Client: The target is the Rieske domain-containing protein from Porphyromonas sp. COT-239 OH1446: MPVHYELHLADPRFRPLSTPGGVVLITQAETSIDALGLGGLIVVRSPLEADRFFAYDLACPLERSREHRLHLDELEAVCETCHSHFDLLSGHGAPLSGPAESPLGRYRALYDRDRGVVSIRP

The starting nanobody is: QVQLVESGGGLVQAGGSLRLSCTASGRTNSILLSAWFRQAPGKERDRVSAIYVRGGGPWYHDSVKGRFTISRDNAKNTVYLQMNSLKPEDTAVYYCAALGLIPNSGSGFTWYWGQGTQVTVSS

The predicted pose of the binder on its target:
């Protein structure tokens, strides 16, 4: 899926990413070049690797539509349609329970520490 | 709400082995992952290894892959770090840590830390 987004860590919306294990959801494009995959973006600060972030598609990989966006429940991504739960903290997006057999769509998260920006790319 | 108690540190010769243990008590069902960190003198605390309660599989820092093995005994709420082929650069205080959910917060979480145990590897 097409993905292009620049996440500015100084933005108050993204304060959860200042903490290892923190998670934010991105569902609204802000510039004309922004692309947010199929369902939007999930961005996680790695709990284990310093200055590393993970990015996933917010669409359920089983349902594969914008109408079946995942939501956060206790640091897992959950589909309300198929009831699958997905890992967010390891970077793999692996299914943890439910009918989904495929992991979350994954994107590259490129951190520029000097600029305080995380660039999300395919 | 979660207490972590480490054991197994000590002095060992290069090439030797040690096994660290970390026993959790309190609200242990809120733990999402357990980890080992280490801090050598004059250096920042580094992540060493982790094990997730659900999914993920074990994670290892590149500097310890193939030498260290993390494991978990669910019945004892205990996490182990088997350290083989130890090198002088492994000398550090080793800390057990756990990422745990905060009750009634929805998605709040915090890190819990053990007291640390010294590992010294002599040449």
């Amino acid at each position: 899926m097409p993905v292009h987004y620049e996440l500015h860590l100084a933005d108050p919306r993204f304060r959860p990413l200042s903490t290892p294990g923190g998670v934010v959801l991105i569902t609204q494009a802000e510039t004309s070049i922004d692309a947010l995959g199929l369902g939007g973006l999930i961005v996680v600060r790695s709990p284990l690797e310093a200055d590393r972030f993970f990015a996933y598609d917010l669409a359920c990989p089983l349902e594969r539509s914008r109408e079946h966006r995942l939501h956060l429940d206790e640091l897992e991504a959950v589909c309300e349609t198929c009831h699958s739960h997905f890992d967010l903290l390891s970077g793999h997006g692996a299914p943890l329970s439910g009918p989904a057999e495929s992991p979350l769509g994954r994107y590259r998260a490129l951190y520029d520490r000097d600029r305080g920006v995380v660039s999300i790319r395919p | 709400q979660v207490q972590l108690v480490e054991s197994g540190g000590g002095l060992v010769q290069a090439g030797g082995s040690l096994r660290l243990s970390c026993t959790a008590s309190g609200r242990t069902n809120s733990i999402l992952l357990s980890a080992w960190f280490r801090q050598a003198p004059g250096k920042e605390r580094d992540r060493v290894s982790a094990i997730y309660v659900r999914g993920g599989g074990p994670w290892y820092h590149d500097s310890v892959k193939g030498r260290f093995t993390i494991s978990r005994d669910n019945a004892k709420n205990t996490v182990y770090l088997q350290m083989n082929s130890l090198k002088p650069e492994d000398t550090a205080v080793y800390y057990c840590a756990a990422l745990g959910l905060i009750p009634n917060s929805g998605s709040g979480f915090t890190w819990y830390w053990g007291q640390g145990t010294q590992v010294t590897v002599s040449s």

Consultant: All structures and binding changes here are computed predictions, not laboratory measurements.

Client: Numbering the nanobody sequentially, what do Leu99→Val and Phe109→Met in CDR3 do?

Consultant: Predicted affinity decreases sharply, and the model cannot place this mutant reliably. Leu99 only grazes the target's Pro47 and Leu89, whereas Phe109 lies against its Thr19, Pro20, Gly21, Gly22 and Leu75. Glycines leave backbone exposed for a flat ring to cover, so losing the ring may matter, but the two mutations cannot be separated.

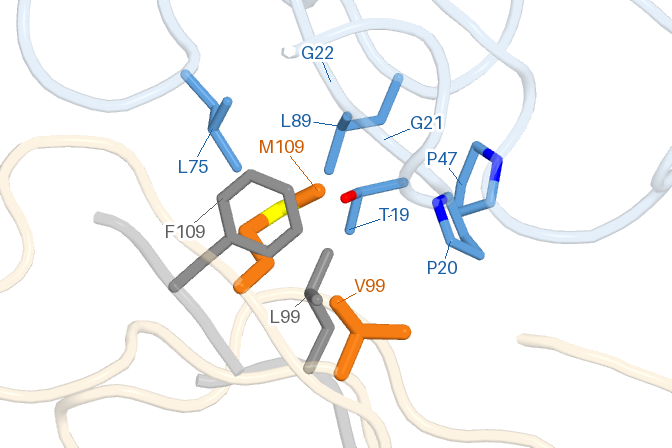
Leu99→Val and Phe109→Met near the target's Thr19 to Gly22, Pro47, Leu75 and Leu89, with old side chains gray, new ones orange and target residues blue. Only one of the repeated predictions is pictured each time, with dashes for its possible hydrogen bonds; the text follows the consensus of the predictions, so the two can differ.

Client: What about Tyr52→Val in CDR2 with Ser107→Thr in CDR3?

Consultant: The modelled interaction gets stronger, making this the incumbent. Tyr52 touches the target's Leu48, Leu89 and Ser90 and hydrogen-bonds to the Leu89 backbone; valine keeps only Ser90. Ser107 brushes the target's Leu75, while threonine finds no lasting partner. The binder's Leu33 gains the target's Leu48, so a smaller residue 52 may let the surfaces settle differently, though neither mutation is isolated.

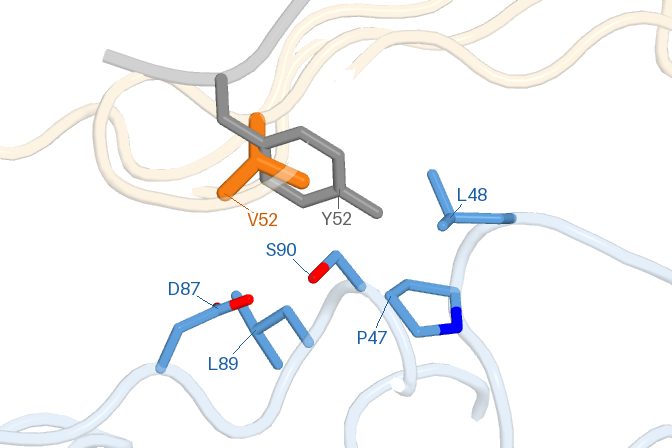
Tyr52→Val beside the target's Leu48, Leu89 and Ser90.

Client: On that incumbent, how does Gly55→Val in CDR2 fare?

Consultant: Predicted affinity increases, and Val55 is carried forward. Glycine scarcely reaches the target's Asp87 and Leu96, whereas valine rests against Asp87. A compact side chain probably fills unused space there, and may also stiffen the loop.

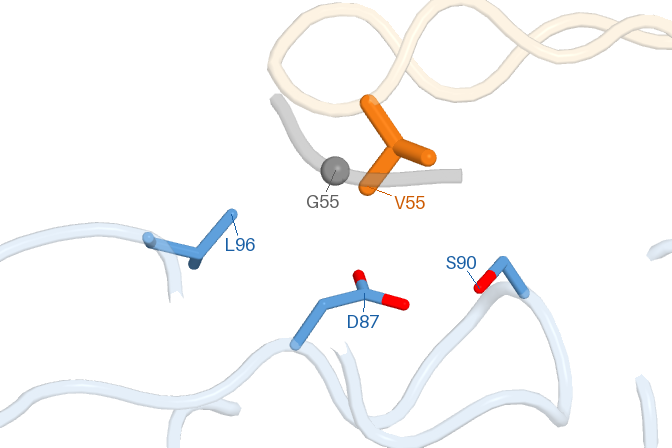
Gly55→Val with the target's Asp87, Ser90 and Leu96.

Client: And Leu33→Val in CDR1 with Gly106→Leu in CDR3?

Consultant: The predicted effect is neutral, so the incumbent stays. Valine keeps leucine's contact with the target's Pro47. Gly106 forms a backbone-to-backbone hydrogen bond with the target's Glu74, which leucine trades for glancing contacts from Leu72 to Leu75. The binder's Val52 also gains the target's Leu48, so gains and losses may cancel.

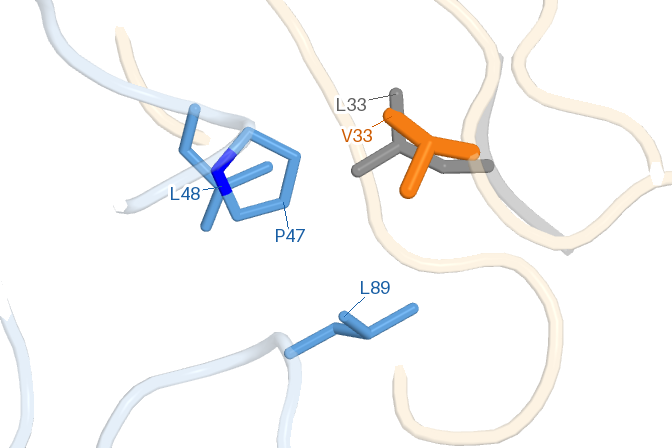
Leu33→Val near the target's Pro47, Leu48 and Leu89.

Client: What happens with Gly106→Asn and Trp111→Tyr, both in CDR3?

Consultant: The predicted effect is strongly negative, with no dependable binding arrangement. In the incumbent, Trp111 lies against the target's Pro20 and Pro47 and hydrogen-bonds to the Pro20 backbone. Aromatic rings stack well on proline, and tyrosine may be too small to span both. Asn106 could also contribute by disturbing the bond to the target's Glu74.

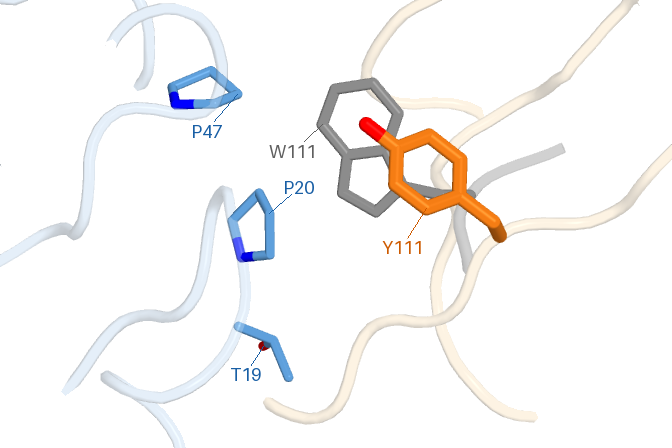
Trp111→Tyr with the target's Thr19, Pro20 and Pro47.

Client: How about Leu32→Tyr alone, in CDR1?

Consultant: The modelled interaction gets much weaker. Leu32 nestles against the target's Leu75 and Leu89, a good hydrophobic match. Tyrosine keeps Leu75, touches Glu76 and hydrogen-bonds to Glu74, but leaves Leu89. Although the binder's Leu99 picks up both target leucines, its Leu101, Thr107 and Phe109 lose the target's Leu75, Leu72 and Pro20 respectively. The ring seems to push CDR3 out of place.

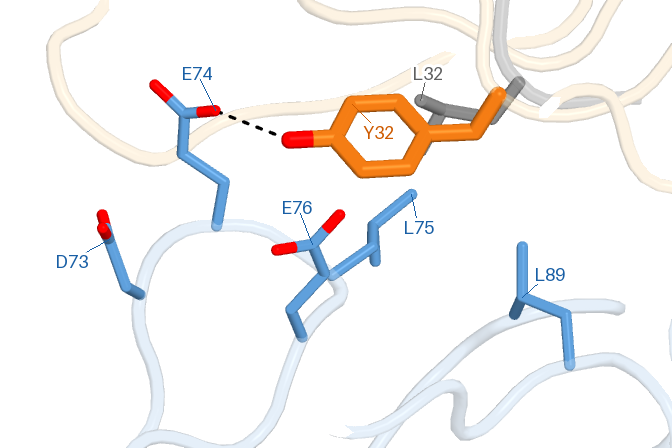
Leu32→Tyr among the target's Glu74, Leu75, Glu76 and Leu89.

Client: Suppose we combine Leu33→Met and Phe109→Leu?

Consultant: Predicted affinity decreases steeply. Methionine keeps the target's Pro47 and adds Leu48, but Leu109 holds only Gly21 and Leu75, giving up Thr19, Pro20 and Gly22. Other contacts shuffle, with the binder's Leu32 losing the target's Leu75 and Val52 losing its contact with the target's Leu89. Poorer coverage without the flat ring is a plausible cause, though Met33 may share responsibility.

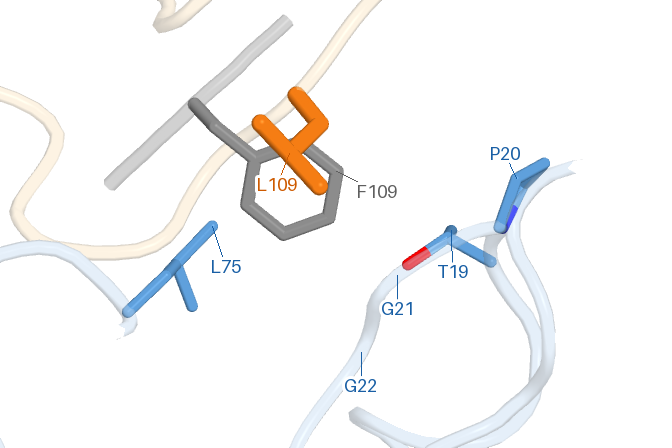
Phe109→Leu against the target's Thr19 to Gly22 and Leu75.

Client: What do you expect from Leu32→Ile with Arg54→Tyr in CDR2?

Consultant: A large negative predicted effect, and no trustworthy model of the complex. Arg54 forms a salt bridge with the target's Glu76 and leans on its Leu96; tyrosine cannot supply that charge. Isoleucine branches closer to the backbone than leucine and may fit the target's Leu75 and Leu89 less well. Either could be responsible.

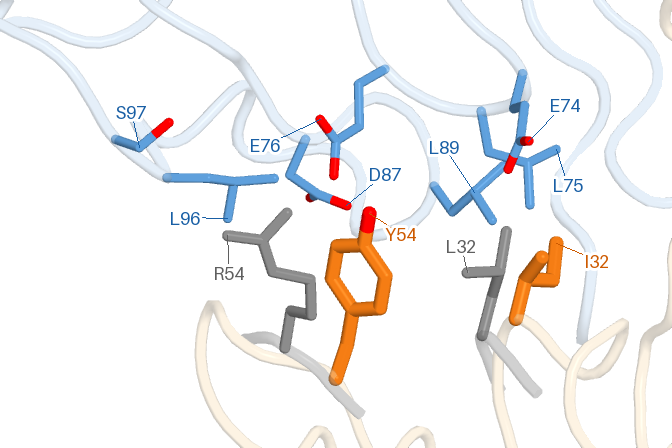
Arg54→Tyr and Leu32→Ile near the target's Leu75, Glu76, Leu89 and Leu96.

Client: And Gly106→Gln together with Phe109→Tyr?

Consultant: Here the modelled interaction gets weaker. Gln106 loses the backbone bond to the target's Glu74 and makes no persistent contact. Tyr109 keeps most of phenylalanine's partners and hydrogen-bonds to the target's Gly22 backbone, but loses Pro20. The binder's Leu101 also leaves the target's Leu75. The new hydrogen bond apparently does not offset the combined losses.

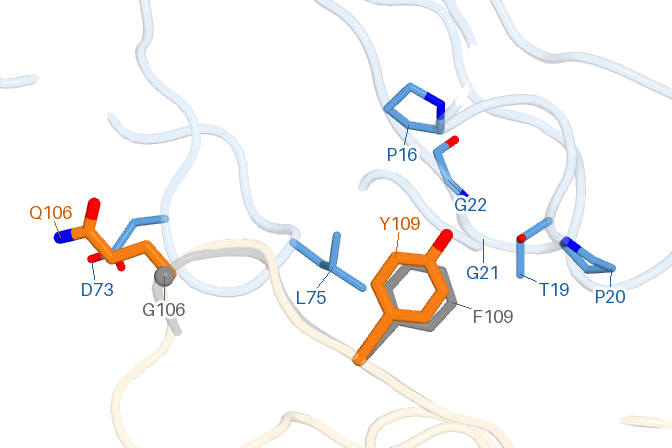
Phe109→Tyr and Gly106→Gln with the target's Thr19 to Gly22, Asp73 and Leu75.

Client: Where does Leu32→Phe come out?

Consultant: Predicted affinity decreases. Phenylalanine touches the target's Glu74 and Leu75 but loses Leu89, and the binder's Leu101, Thr107 and Phe109 shed the same contacts as with Tyr32. Since both rings do this, bulk looks like the shared problem.

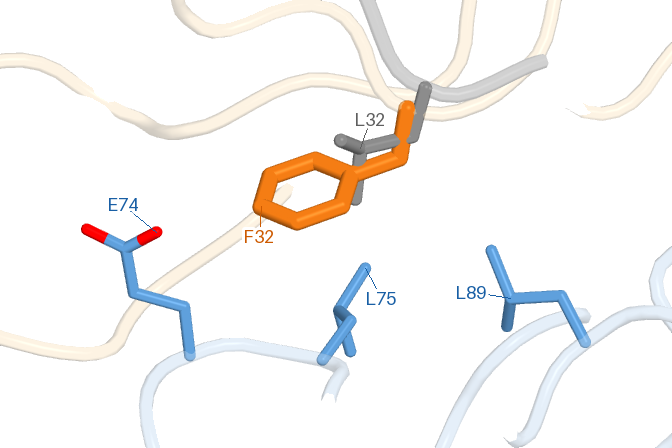
Leu32→Phe beside the target's Glu74, Leu75 and Leu89.

Client: What if we restore the original residue with Val52→Tyr?

Consultant: The modelled interaction gets far weaker, and the placement becomes uncertain. By now Val52 sits against the target's Leu89 and Ser90. Tyrosine fits here in the starting design, so its cost probably depends on the surroundings, which now include the binder's Val55 and Thr107.

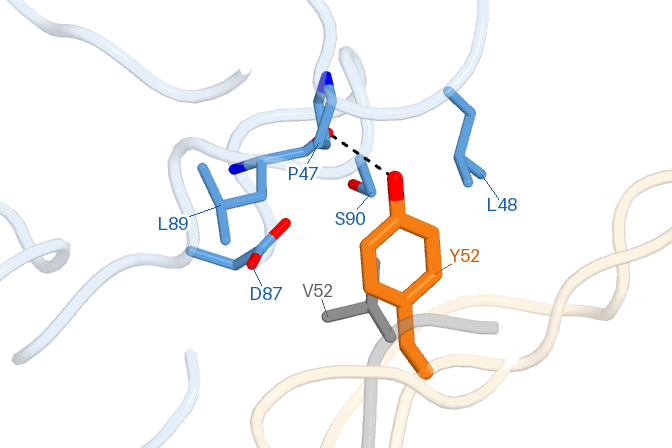
Val52→Tyr near the target's Leu48, Asp87, Leu89 and Ser90.

Client: How does Leu33→Gln with Val52→Ile do?

Consultant: The predicted effect is heavily negative, with no convincing docked structure. Glutamine puts a polar amide where leucine meets the target's nonpolar Pro47, and isoleucine adds bulk where valine meets its Leu89 and Ser90. Both are plausible liabilities, but neither is tested alone.

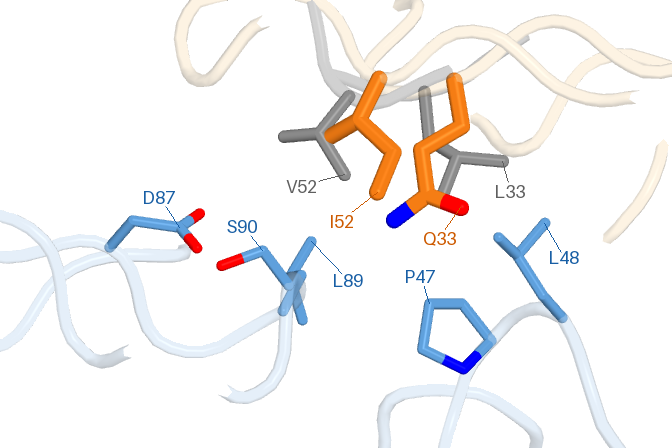
Val52→Ile and Leu33→Gln with the target's Pro47, Leu48, Leu89 and Ser90.

Client: What about Arg54→Lys and Val55→Gln?

Consultant: Predicted affinity decreases greatly, and the model settles on no reliable complex. Lysine keeps the charge but lacks arginine's reach and forked tip, which may matter for pairing with the target's Glu76. Glutamine replaces the compact contact on the target's Asp87 with a flexible polar chain. Their shares of the loss are unknown.

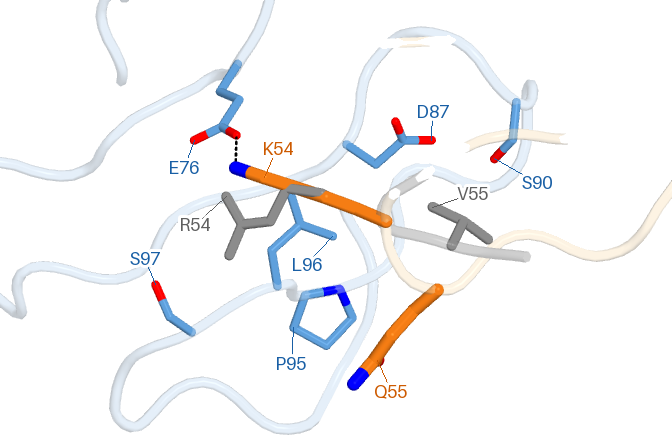
Arg54→Lys and Val55→Gln near the target's Glu76, Asp87 and Leu96.

Client: And Leu99→Phe by itself?

Consultant: Its predicted effect is negative. Leucine only skims the target's Pro20, Gly21, Pro47 and Leu75, while phenylalanine presses on the first three. The binder's Val55 and Trp111 gain contacts too, but its Leu33, Leu101 and Thr107 lose the target's Pro47, Leu75 and Leu72 respectively. Filling this space seems to unseat other residues.

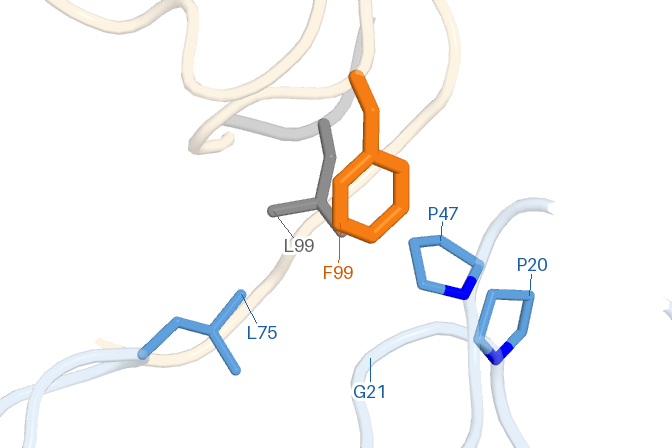
Leu99→Phe among the target's Pro20, Gly21, Pro47 and Leu75.

Client: What comes of Gly57→Val in CDR2 with Gly106→Ser?

Consultant: The modelled interaction gets stronger, and this mutant becomes the incumbent. Residue 57 has no stable target contact before or after, and Ser106 preserves the backbone bond to the target's Glu74. The contacts do not explain the gain; replacing glycines may steady the loops.

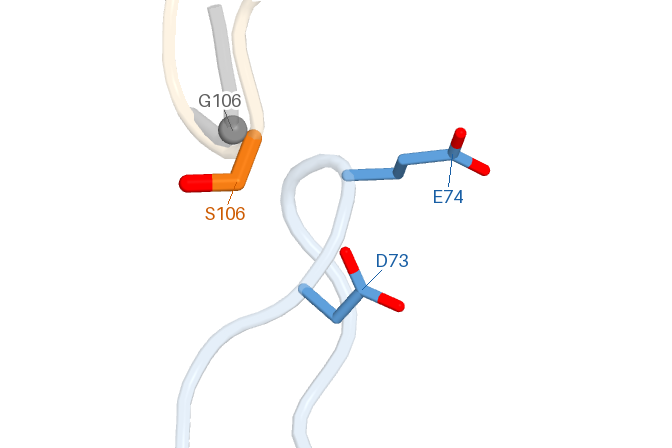
Gly106→Ser beside the target's Asp73 and Glu74.

Client: On this incumbent, what about Val52→Tyr with Ile102→Thr in CDR3?

Consultant: Predicted affinity decreases by a wide margin. Tyrosine adds the target's Leu48 to valine's Leu89 and Ser90, without its original hydrogen bond. The binder's Leu33 and Ala50 also reach that Leu48, but Trp111 loses its packing against the target's Pro20. Residue 102 makes no regular contact either way. Given the earlier reversion, tyrosine is the likelier cause.

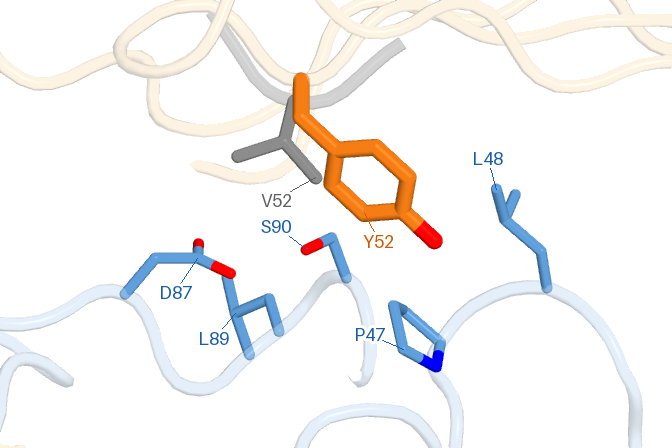
Val52→Tyr with the target's Leu48, Leu89 and Ser90.

Client: Which design is best overall?

Consultant: The one carrying Tyr52→Val, Gly55→Val, Gly57→Val, Gly106→Ser and Ser107→Thr. Its predicted affinity is far higher than at the start, and its interface is modelled with confidence: QVQLVESGGGLVQAGGSLRLSCTASGRTNSILLSAWFRQAPGKERDRVSAIVVRVGVPWYHDSVKGRFTISRDNAKNTVYLQMNSLKPEDTAVYYCAALGLIPNSSTGFTWYWGQGTQVTVSS

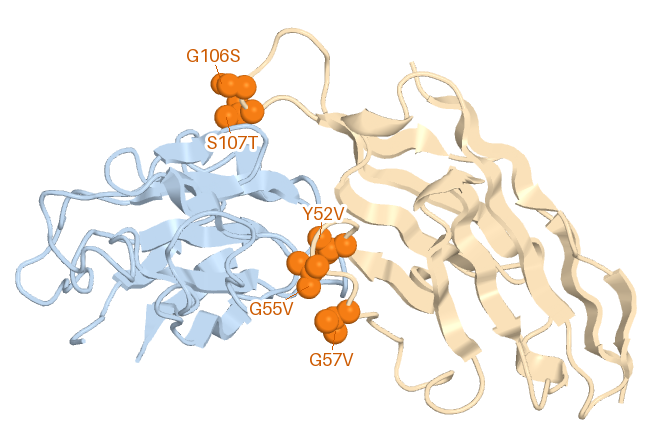
The final complex, with the target pale blue, the binder pale orange and side chains that differ from the start as orange spheres.

Client: So what does this target want from a binder?

Consultant: The predictions favor broad aromatic side chains in CDR3: Phe109 over the target's Thr19 to Gly22 and Leu75, and Trp111 across its Pro20 and Pro47. They favor aliphatic ones in CDR1, with Leu32 against the target's Leu75 and Leu89, and Leu33 on its Pro47. In CDR2, compact Val52 suits the target's Leu89 and Ser90, Val55 suits its Asp87, and Arg54 pairs with its Glu76.

The binder's Ser106 and Leu101 engage the target's Glu74, and Thr107 now reaches its Leu72. Framework Arg47 hydrogen-bonds to the target's Pro47 and Leu48 backbone, and Trp59 covers its Leu48 and Glu49, though neither binder residue is varied.

The predictions argue against rings at binder positions 32 and 99, and against tyrosine at 52 once the other mutations are present. Replacing Arg54, Phe109 or Trp111 also looks risky, although that evidence comes only from double mutants.